# Mutating an antibody Fv against a DUF3791 protein

The target is a bacterial DUF3791 domain-containing protein: MSKISFVSFCIEYYAKHIGKTSDEVYELFKREKVIELLESDYDDLHGMGMEYLMQFIDEYLGVA

The starting Fv, numbered sequentially along each chain: VH: EVQLLESGPELVRLGASVKVSCKASGYNFIGFAIYWVKQSHGKSLEWIGYIFPAIRRTSYNQKFKGKATLTVDKSSSTAFMHLNSLTSEDSAVYYCARYESGTEDGPPKFYWGQGTSVTVSS VL: DIVMTQAAPSVPVTPGESVSISCRSSKSVVNILGYTVLYWFLQRPGQSPQLLIYRVSNRASGVPDRFSGSGSGTAFTLRISKVEAEDVGVYYCMQGAQRPYTFGGGTKLDVK

Folding the sequences together gives this model.
Amino acid sequence: MSKISFVSFCIEYYAKHIGKTSDEVYELFKREKVIELLESDYDDLHGMGMEYLMQFIDEYLGVA
Amino acid sequence: EVQLLESGPELVRLGASVKVSCKASGYNFIGFAIYWVKQSHGKSLEWIGYIFPAIRRTSYNQKFKGKATLTVDKSSSTAFMHLNSLTSEDSAVYYCARYESGTEDGPPKFYWGQGTSVTVSS
Amino acid sequence: DIVMTQAAPSVPVTPGESVSISCRSSKSVVNILGYTVLYWFLQRPGQSPQLLIYRVSNRASGVPDRFSGSGSGTAFTLRISKVEAEDVGVYYCMQGAQRPYTFGGGTKLDVK
Repeated sequence: MSKISFVSFCIEYYAKHIGKTSDEVYELFKREKVIELLESDYDDLHGMGMEYLMQFIDEYLGVA
Repeated sequence: EVQLLESGPELVRLGASVKVSCKASGYNFIGFAIYWVKQSHGKSLEWIGYIFPAIRRTSYNQKFKGKATLTVDKSSSTAFMHLNSLTSEDSAVYYCARYESGTEDGPPKFYWGQGTSVTVSS
Repeated sequence: DIVMTQAAPSVPVTPGESVSISCRSSKSVVNILGYTVLYWFLQRPGQSPQLLIYRVSNRASGVPDRFSGSGSGTAFTLRISKVEAEDVGVYYCMQGAQRPYTFGGGTKLDVK
């Protein structure tokens, strides 16, 4: 899986996770630098399950 | 059934260190963050920080940076909190908790340990 | 840091009566997703905290209908109708909108 595909996958799944559109989540991730986070931690993250990734992103964003 | 079992009560000297353990069972330990919370006697709860076990990513309340260090042992499914340079103000009950944020599909969930009492004596 | 204030340290109540517990935040507790992240916890004597209410007004799993939450802006209320003896304990509000996450000072419900 490429970094681009990984980031796109996280955007789509997170959109379902919080009940928003993928476009809204892309803008959120861009604004909050989540894309940079996912790219920088790619080696550690891309093998994790989606539930783990959704909680990881939630904690980064400060969603509790 | 998700369970977090904390280590037993600690009586420790001023200036010493203590390590509290939090053993998880009933779920995939590396898949969820572990939070740590302090409750001083007769006082409210304070968030210390969390650790993501899979990549050992931590975040600390600035108040506890330098005081607390969070680690995990993946092979034993155990989280640890190390407190250094203990003072009387560190006497408290310390909780570990697994937290799962809520979504449209369900509420957030908290699974708490039973608490570890730490008493710092002179 | 967002300061959470529960002005009443304790409230006496007789079983069967209703009671309200107030919580105020020093700042907005709306997170970057637009959710008002205000929780209510109960800590019964000798027990760990348990979640009662999340996001202002939603009951957690297994929480009886007599517990309800309300509020807006920076002012929030937990209401307990028909208080039972098992409701004894300390009630905490908590914000999860901004790190560090912070708790109110607690309100002890003194059930006679």

Nothing here is measured: both the structures and the outcomes are computed predictions.

## VH R57->H and VH E104->D

With VH R57->H and E104->D, predicted binding stays about where it was. VH R57, in CDR-H2, forms a salt bridge with target D41, whereas histidine only grazes target Y60. In CDR-H3, the shorter aspartate loses glutamate's faint contact with target H17, I18 and G19. The salt bridge seems dispensable here, and the starting design remains the running best.

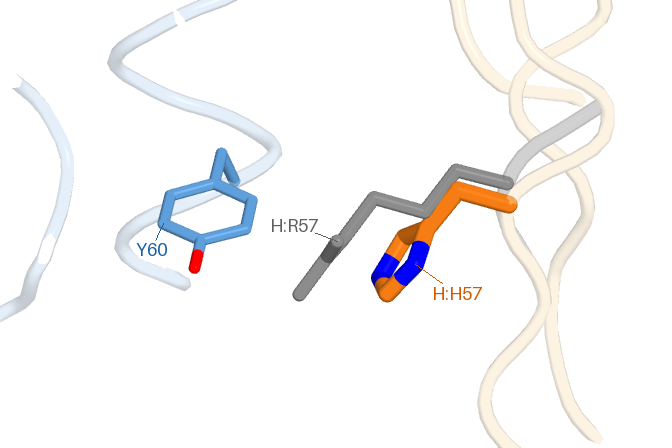
VH R57->H near target Y60, with the old binder laid onto the new pose (old side chain gray, new orange, target residues blue). In every panel, a dashed line is a polar contact in that particular model; the text counts only contacts that most of the models share.

## VL G96->D and VL R99->Y

In the VL G96->D, R99->Y variant, predicted recognition of the target is poorer. In the running best's CDR-L3, G96 lies lightly against target G62, V63 and A64, and VL R99 hydrogen-bonds to the backbone of target E59. The variant cannot be placed reliably on the target, so its contacts offer no explanation.

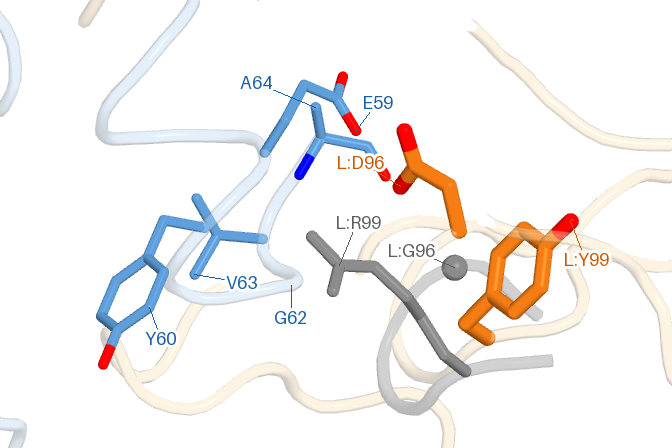
VL G96->D and R99->Y with target E59, Y60 and G62 to A64.

## VH E100->Q

The VH E100->Q variant is expected to bind more strongly. This CDR-H3 glutamate only brushes target Q55, while glutamine hydrogen-bonds to target E51. The likely reason is that an amide keeps the shape but replaces a negative charge with a hydrogen-bond donor, which suits an acidic neighbor. Backbone hydrogen bonds also appear between VH E104 and target H17, and between VL G96 and target A64. This becomes the running best.

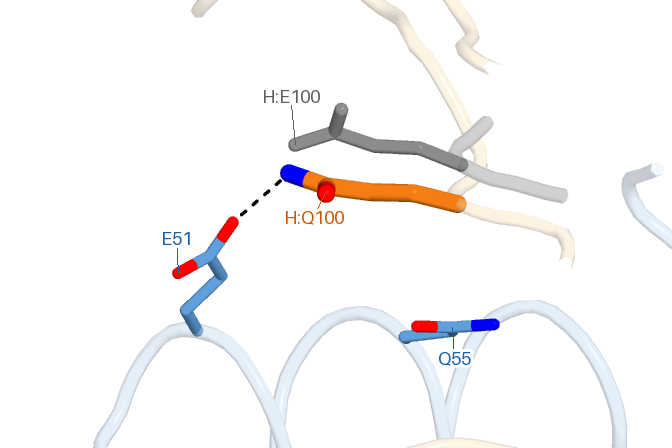
VH E100->Q with target E51 and Q55.

## VL Y101->F

When it comes to VL Y101->F, modelled binding hardly changes. Without its hydroxyl, this CDR-L3 ring still rests on target A64 and also reaches G62. Other contacts shift, with VH Y35 leaving target E59. The hydroxyl appears optional, but the mutation is not kept.

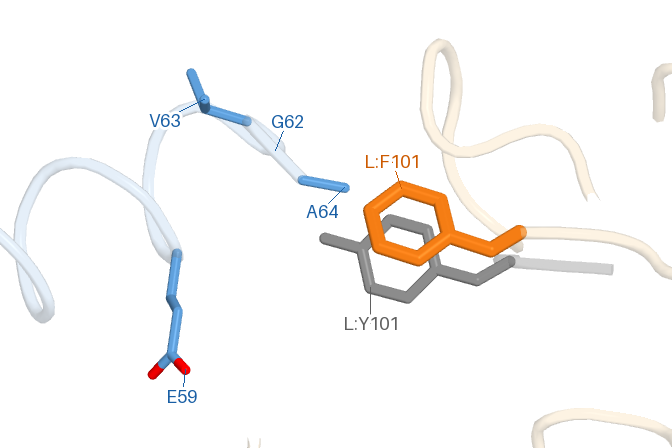
VL Y101->F with target E59 and G62 to A64.

## VH F32->Y and VH A54->V

In the VH F32->Y, A54->V variant, predicted recognition is far better. In CDR-H1, phenylalanine lies against target E51, whereas tyrosine settles on Y52 and Q55. In CDR-H2, alanine scarcely reaches target M48 and Y52, while valine nestles against D44, L45, M48 and F56. Its extra methyl groups plausibly fill a largely hydrophobic patch, though neither mutation can take sole credit. Both are carried forward.

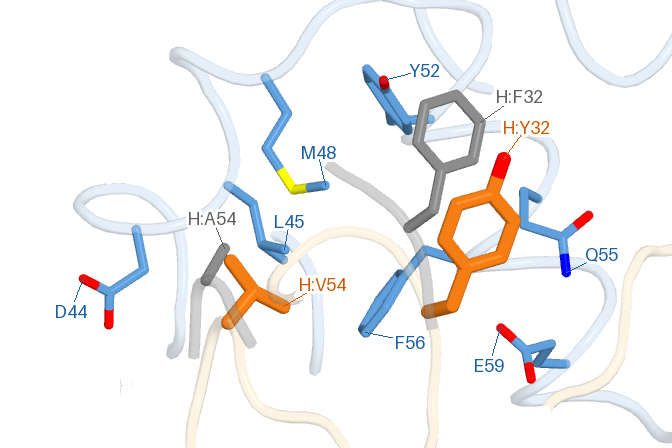
VH F32->Y and A54->V with target D44, L45, M48, Y52, Q55 and F56.

## VH F52->H and VL Y39->P

The VH F52->H, VL Y39->P variant is expected to bind much less strongly. In CDR-H2, histidine keeps phenylalanine's packing against target F56 and E59 and adds a hydrogen bond to E59, but loses Y60. Proline gives up VL Y39's contact with target V63 and hydrogen bond to the A64 backbone, and may also distort CDR-L1. A new hydrogen bond need not repay such losses.

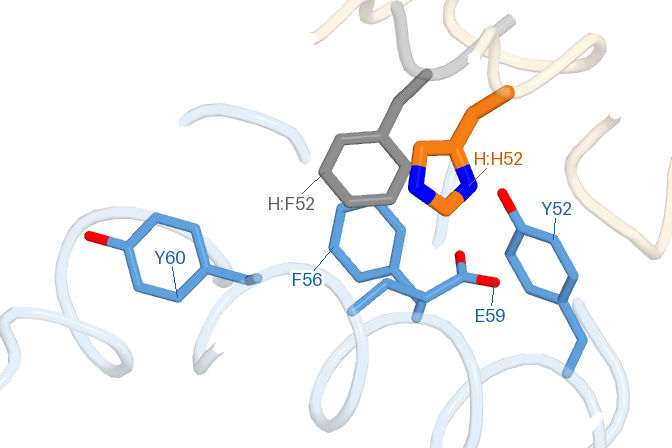
VH F52->H with target Y52, F56, E59 and Y60.

## VH R57->Y and VH T103->L

With VH R57->Y and T103->L, computed binding stays roughly level. Tyrosine retains arginine's contact with target Y60 but not L37. In CDR-H3, leucine reaches target D58, where threonine had no lasting partner. The exchange brings no clear benefit, so the running best stands.

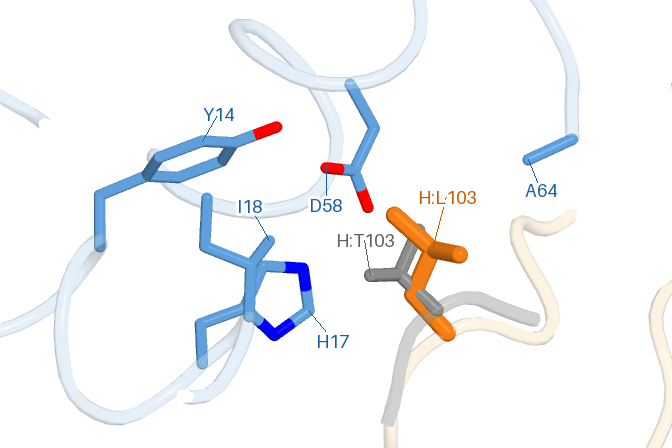
VH T103->L with target Y14, H17, I18, D58 and A64.

## VH I55->T and VL I32->V

In the VH I55->T, VL I32->V variant, predicted recognition is better. In CDR-H2, threonine stays against target D41, L45 and F56 but releases D44. In CDR-L1, valine meets target L28, E32 and L61, just as isoleucine does. Elsewhere, VH R57 regains its salt bridge with target D41, and VH I30 meets target M48. Smaller side chains may let their neighbors settle closer. Both mutations join the running best.

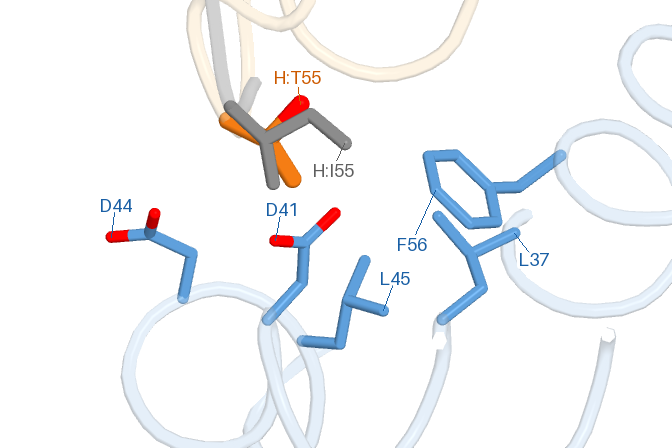
VH I55->T with target L37, D41, D44, L45 and F56.

## VH Y99->W and VL V37->I

The VH Y99->W, VL V37->I variant is predicted to bind far more weakly. VH Y99, in CDR-H3, presses against target E59 and A64, hydrogen-bonds to the V63 backbone, and uses its own backbone to bond with Q55. Tryptophan merely skims target Q55 and E59, and isoleucine loosens valine's hold on target A64. Both replacements are larger yet touch less, suggesting little spare room.

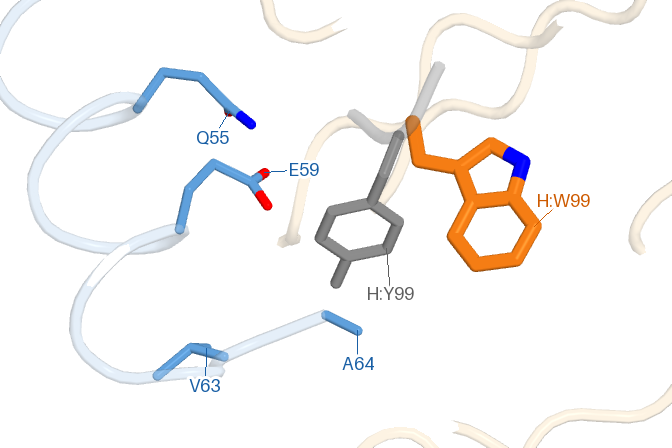
VH Y99->W with target Q55, E59, V63 and A64.

## VH Y32->S and VH F52->N

When it comes to VH Y32->S and F52->N, predicted binding gets much worse. Serine keeps target Q55 but loses the packing against Y52. Asparagine hydrogen-bonds to target Y52 and stays on F56, but leaves E59. Small polar groups probably cannot replace the broad surfaces of these rings.

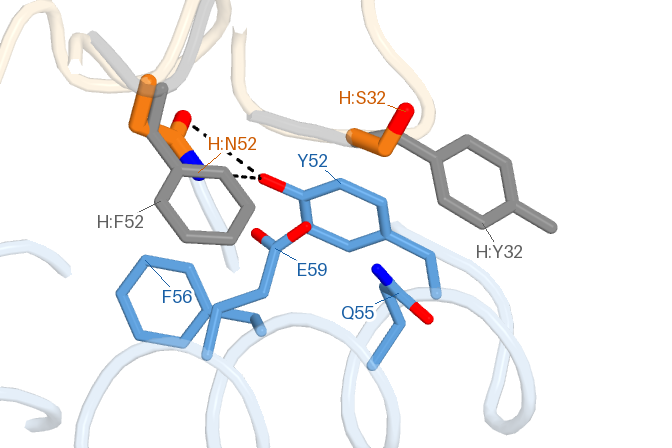
VH Y32->S and F52->N with target Y52, Q55, F56 and E59.

## VH E104->R and VH G106->S

In the VH E104->R, G106->S variant, modelled recognition is intact. Neither CDR-H3 position holds the target before or after, which may be why even a charge reversal is tolerated. Neither mutation is kept.

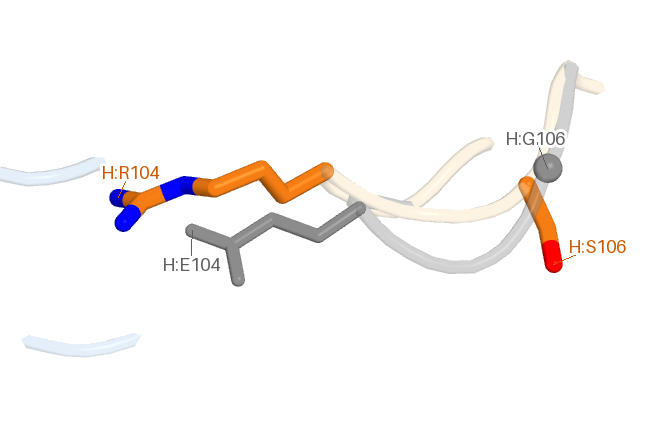
VH E104->R and G106->S, with no target residue close enough to draw.

## VH N28->W and VH Y99->G

The VH N28->W, Y99->G variant is expected to bind much less strongly. In CDR-H1, tryptophan keeps asparagine's contact with target Y52 and adds M48. Glycine, however, reduces the VH Y99 network to a faint touch on target Q55. That loss is the likelier cause, although the pairing prevents certainty.

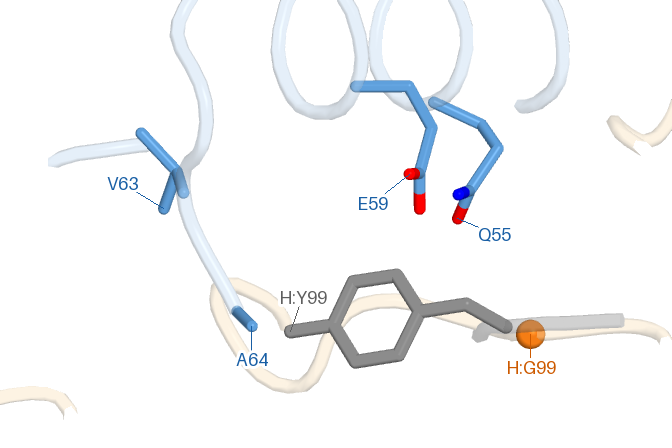
VH Y99->G with target Q55, E59, V63 and A64.

## VH Y32->H and VL Y101->L

With VH Y32->H and VL Y101->L, computed binding falls sharply. Histidine stays on target Y52 but loses Q55, and leucine drops VL Y101's light contact with target E59 and G62. VH F52 also leaves target E59. Either mutated position may need a larger aromatic ring.

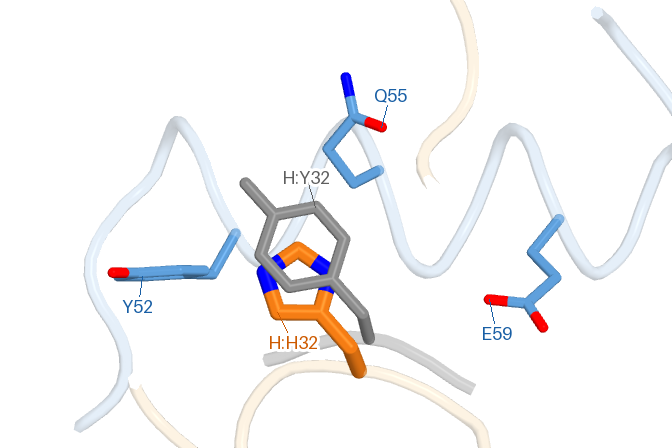
VH Y32->H with target Y52, Q55 and E59.

## VH G102->P

In the VH G102->P variant, predicted recognition is essentially unchanged. Proline sits against target A64, which glycine only brushes. CDR-H3 apparently accepts a stiffer backbone here without profiting from it, so glycine stays.

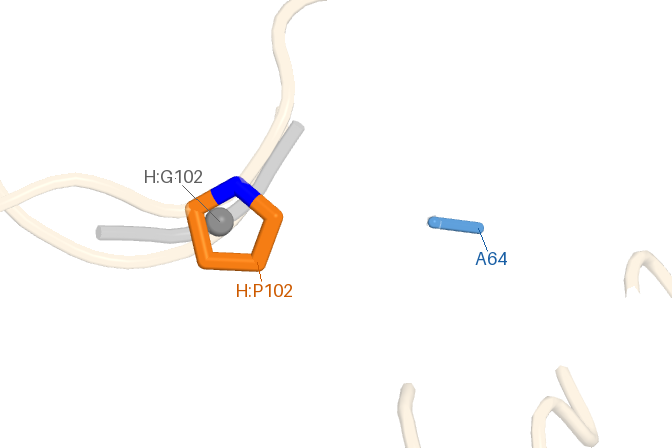
VH G102->P with target A64.

## VL V29->L

The VL V29->L variant is expected to bind about as strongly as the running best. Neither side chain at this CDR-L1 position engages the target, and both are hydrophobic. Valine is retained.

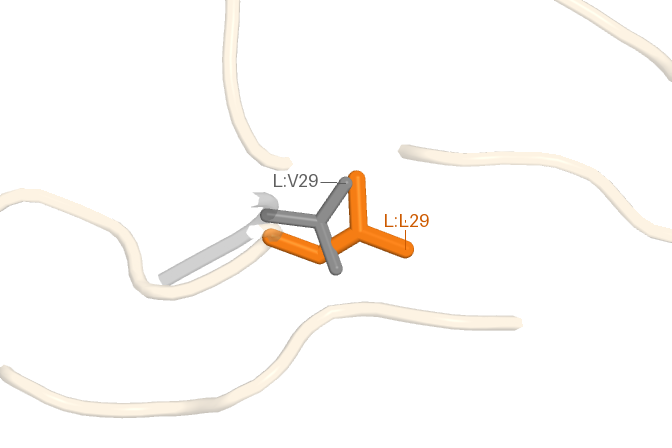
VL V29->L, with no target residue near enough to show.

## VH Y35->R and VL Y35->F

When it comes to VH Y35->R and VL Y35->F, predicted binding gets worse. VH Y35, in CDR-H1, both leans on and hydrogen-bonds to target E59. Arginine makes a salt bridge instead, but that glutamate loses its hydrogen bond to the VH A33 backbone and its packing with VH Y99. In VL, phenylalanine drops a slight contact with target V63. Charge pairing may come at the expense of the surrounding fit.

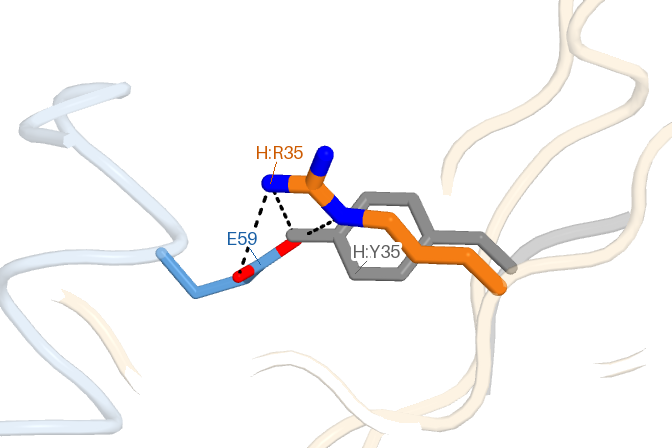
VH Y35->R with target E59.

## VH G31->S and VL Y101->D

In the VH G31->S, VL Y101->D variant, modelled recognition is far poorer. In CDR-H1, serine firms up glycine's light contact with target Y52, while aspartate loses tyrosine's faint touch on target E59 and G62. Packing also lapses between VH Y35 and target E59, and between VL V32 and target L61. These modest changes do not fully explain so large a drop.

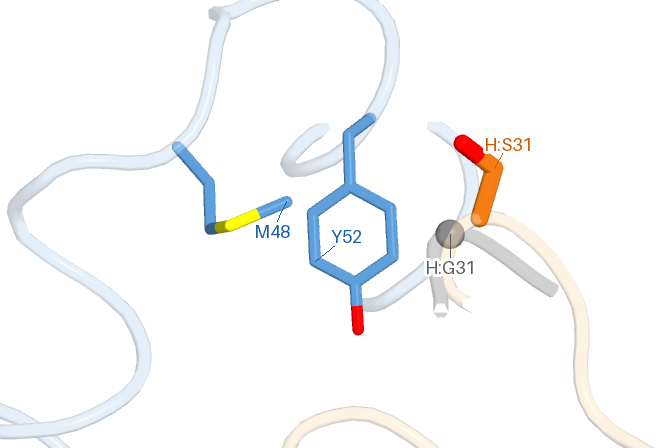
VH G31->S with target M48 and Y52.

## VH Y32->E and VH V54->P

The VH Y32->E, V54->P variant is predicted to bind far less strongly. Glutamate loses target Y52 and only grazes Q55, while proline keeps target M48 but loses D44. Removing a ring, adding negative charge near an acidic surface and constraining CDR-H2 could each contribute.

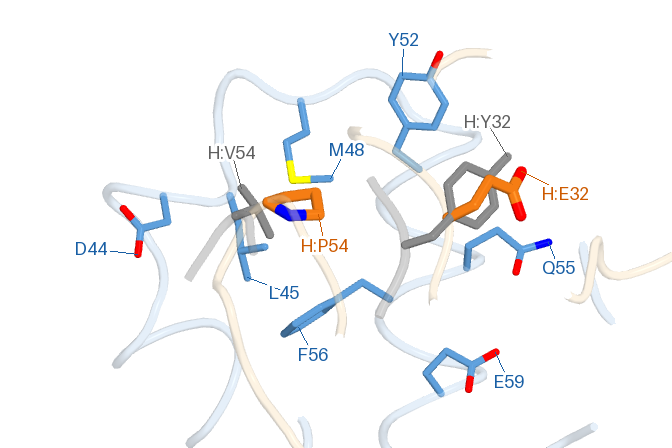
VH Y32->E and V54->P with target D44, M48, Y52, Q55 and E59.

## What this target wants from a binder

The overall best carries VH F32->Y, A54->V, I55->T and E100->Q with VL I32->V, and is predicted to bind far better than the start: VH: EVQLLESGPELVRLGASVKVSCKASGYNFIGYAIYWVKQSHGKSLEWIGYIFPVTRRTSYNQKFKGKATLTVDKSSSTAFMHLNSLTSEDSAVYYCARYQSGTEDGPPKFYWGQGTSVTVSS VL: DIVMTQAAPSVPVTPGESVSISCRSSKSVVNVLGYTVLYWFLQRPGQSPQLLIYRVSNRASGVPDRFSGSGSGTAFTLRISKVEAEDVGVYYCMQGAQRPYTFGGGTKLDVK

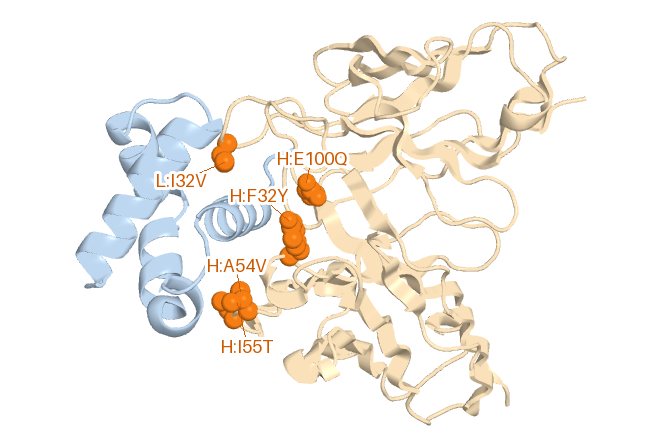
The final complex, with the target pale blue, the binder pale orange and the mutated side chains as orange spheres.

The predictions favor aromatic side chains along the target helix bearing Y52, Q55, F56 and E59. VH Y32, Y35, F52 and Y99 supply them, with VH Y35 and Y99 adding hydrogen bonds. Every variant replacing one of these fares worse, though always with another mutation alongside. Nearby, neutral polar groups suit the acidic surface: glutamine outperforms glutamate at VH 100, and VH S101 hydrogen-bonds to target Q55 and D58.

Around this core, the predictions favor compact, branched side chains: VH V54 and T55 against target D41, D44, L45, M48 and F56, and VL V32 against target L28, E32 and L61. VL L33 and V37 cover the target's terminal V63 and A64, while VL R99 bonds to the backbone of target E59 and Y60. VL 101 appears safest as tyrosine or phenylalanine.

The changes to avoid are shrinking the central rings, enlarging VH 99 and VL 37 together, and introducing acidic residues at the interface. An added salt bridge or hydrogen bond does not ensure better predicted binding when the packing around it is lost.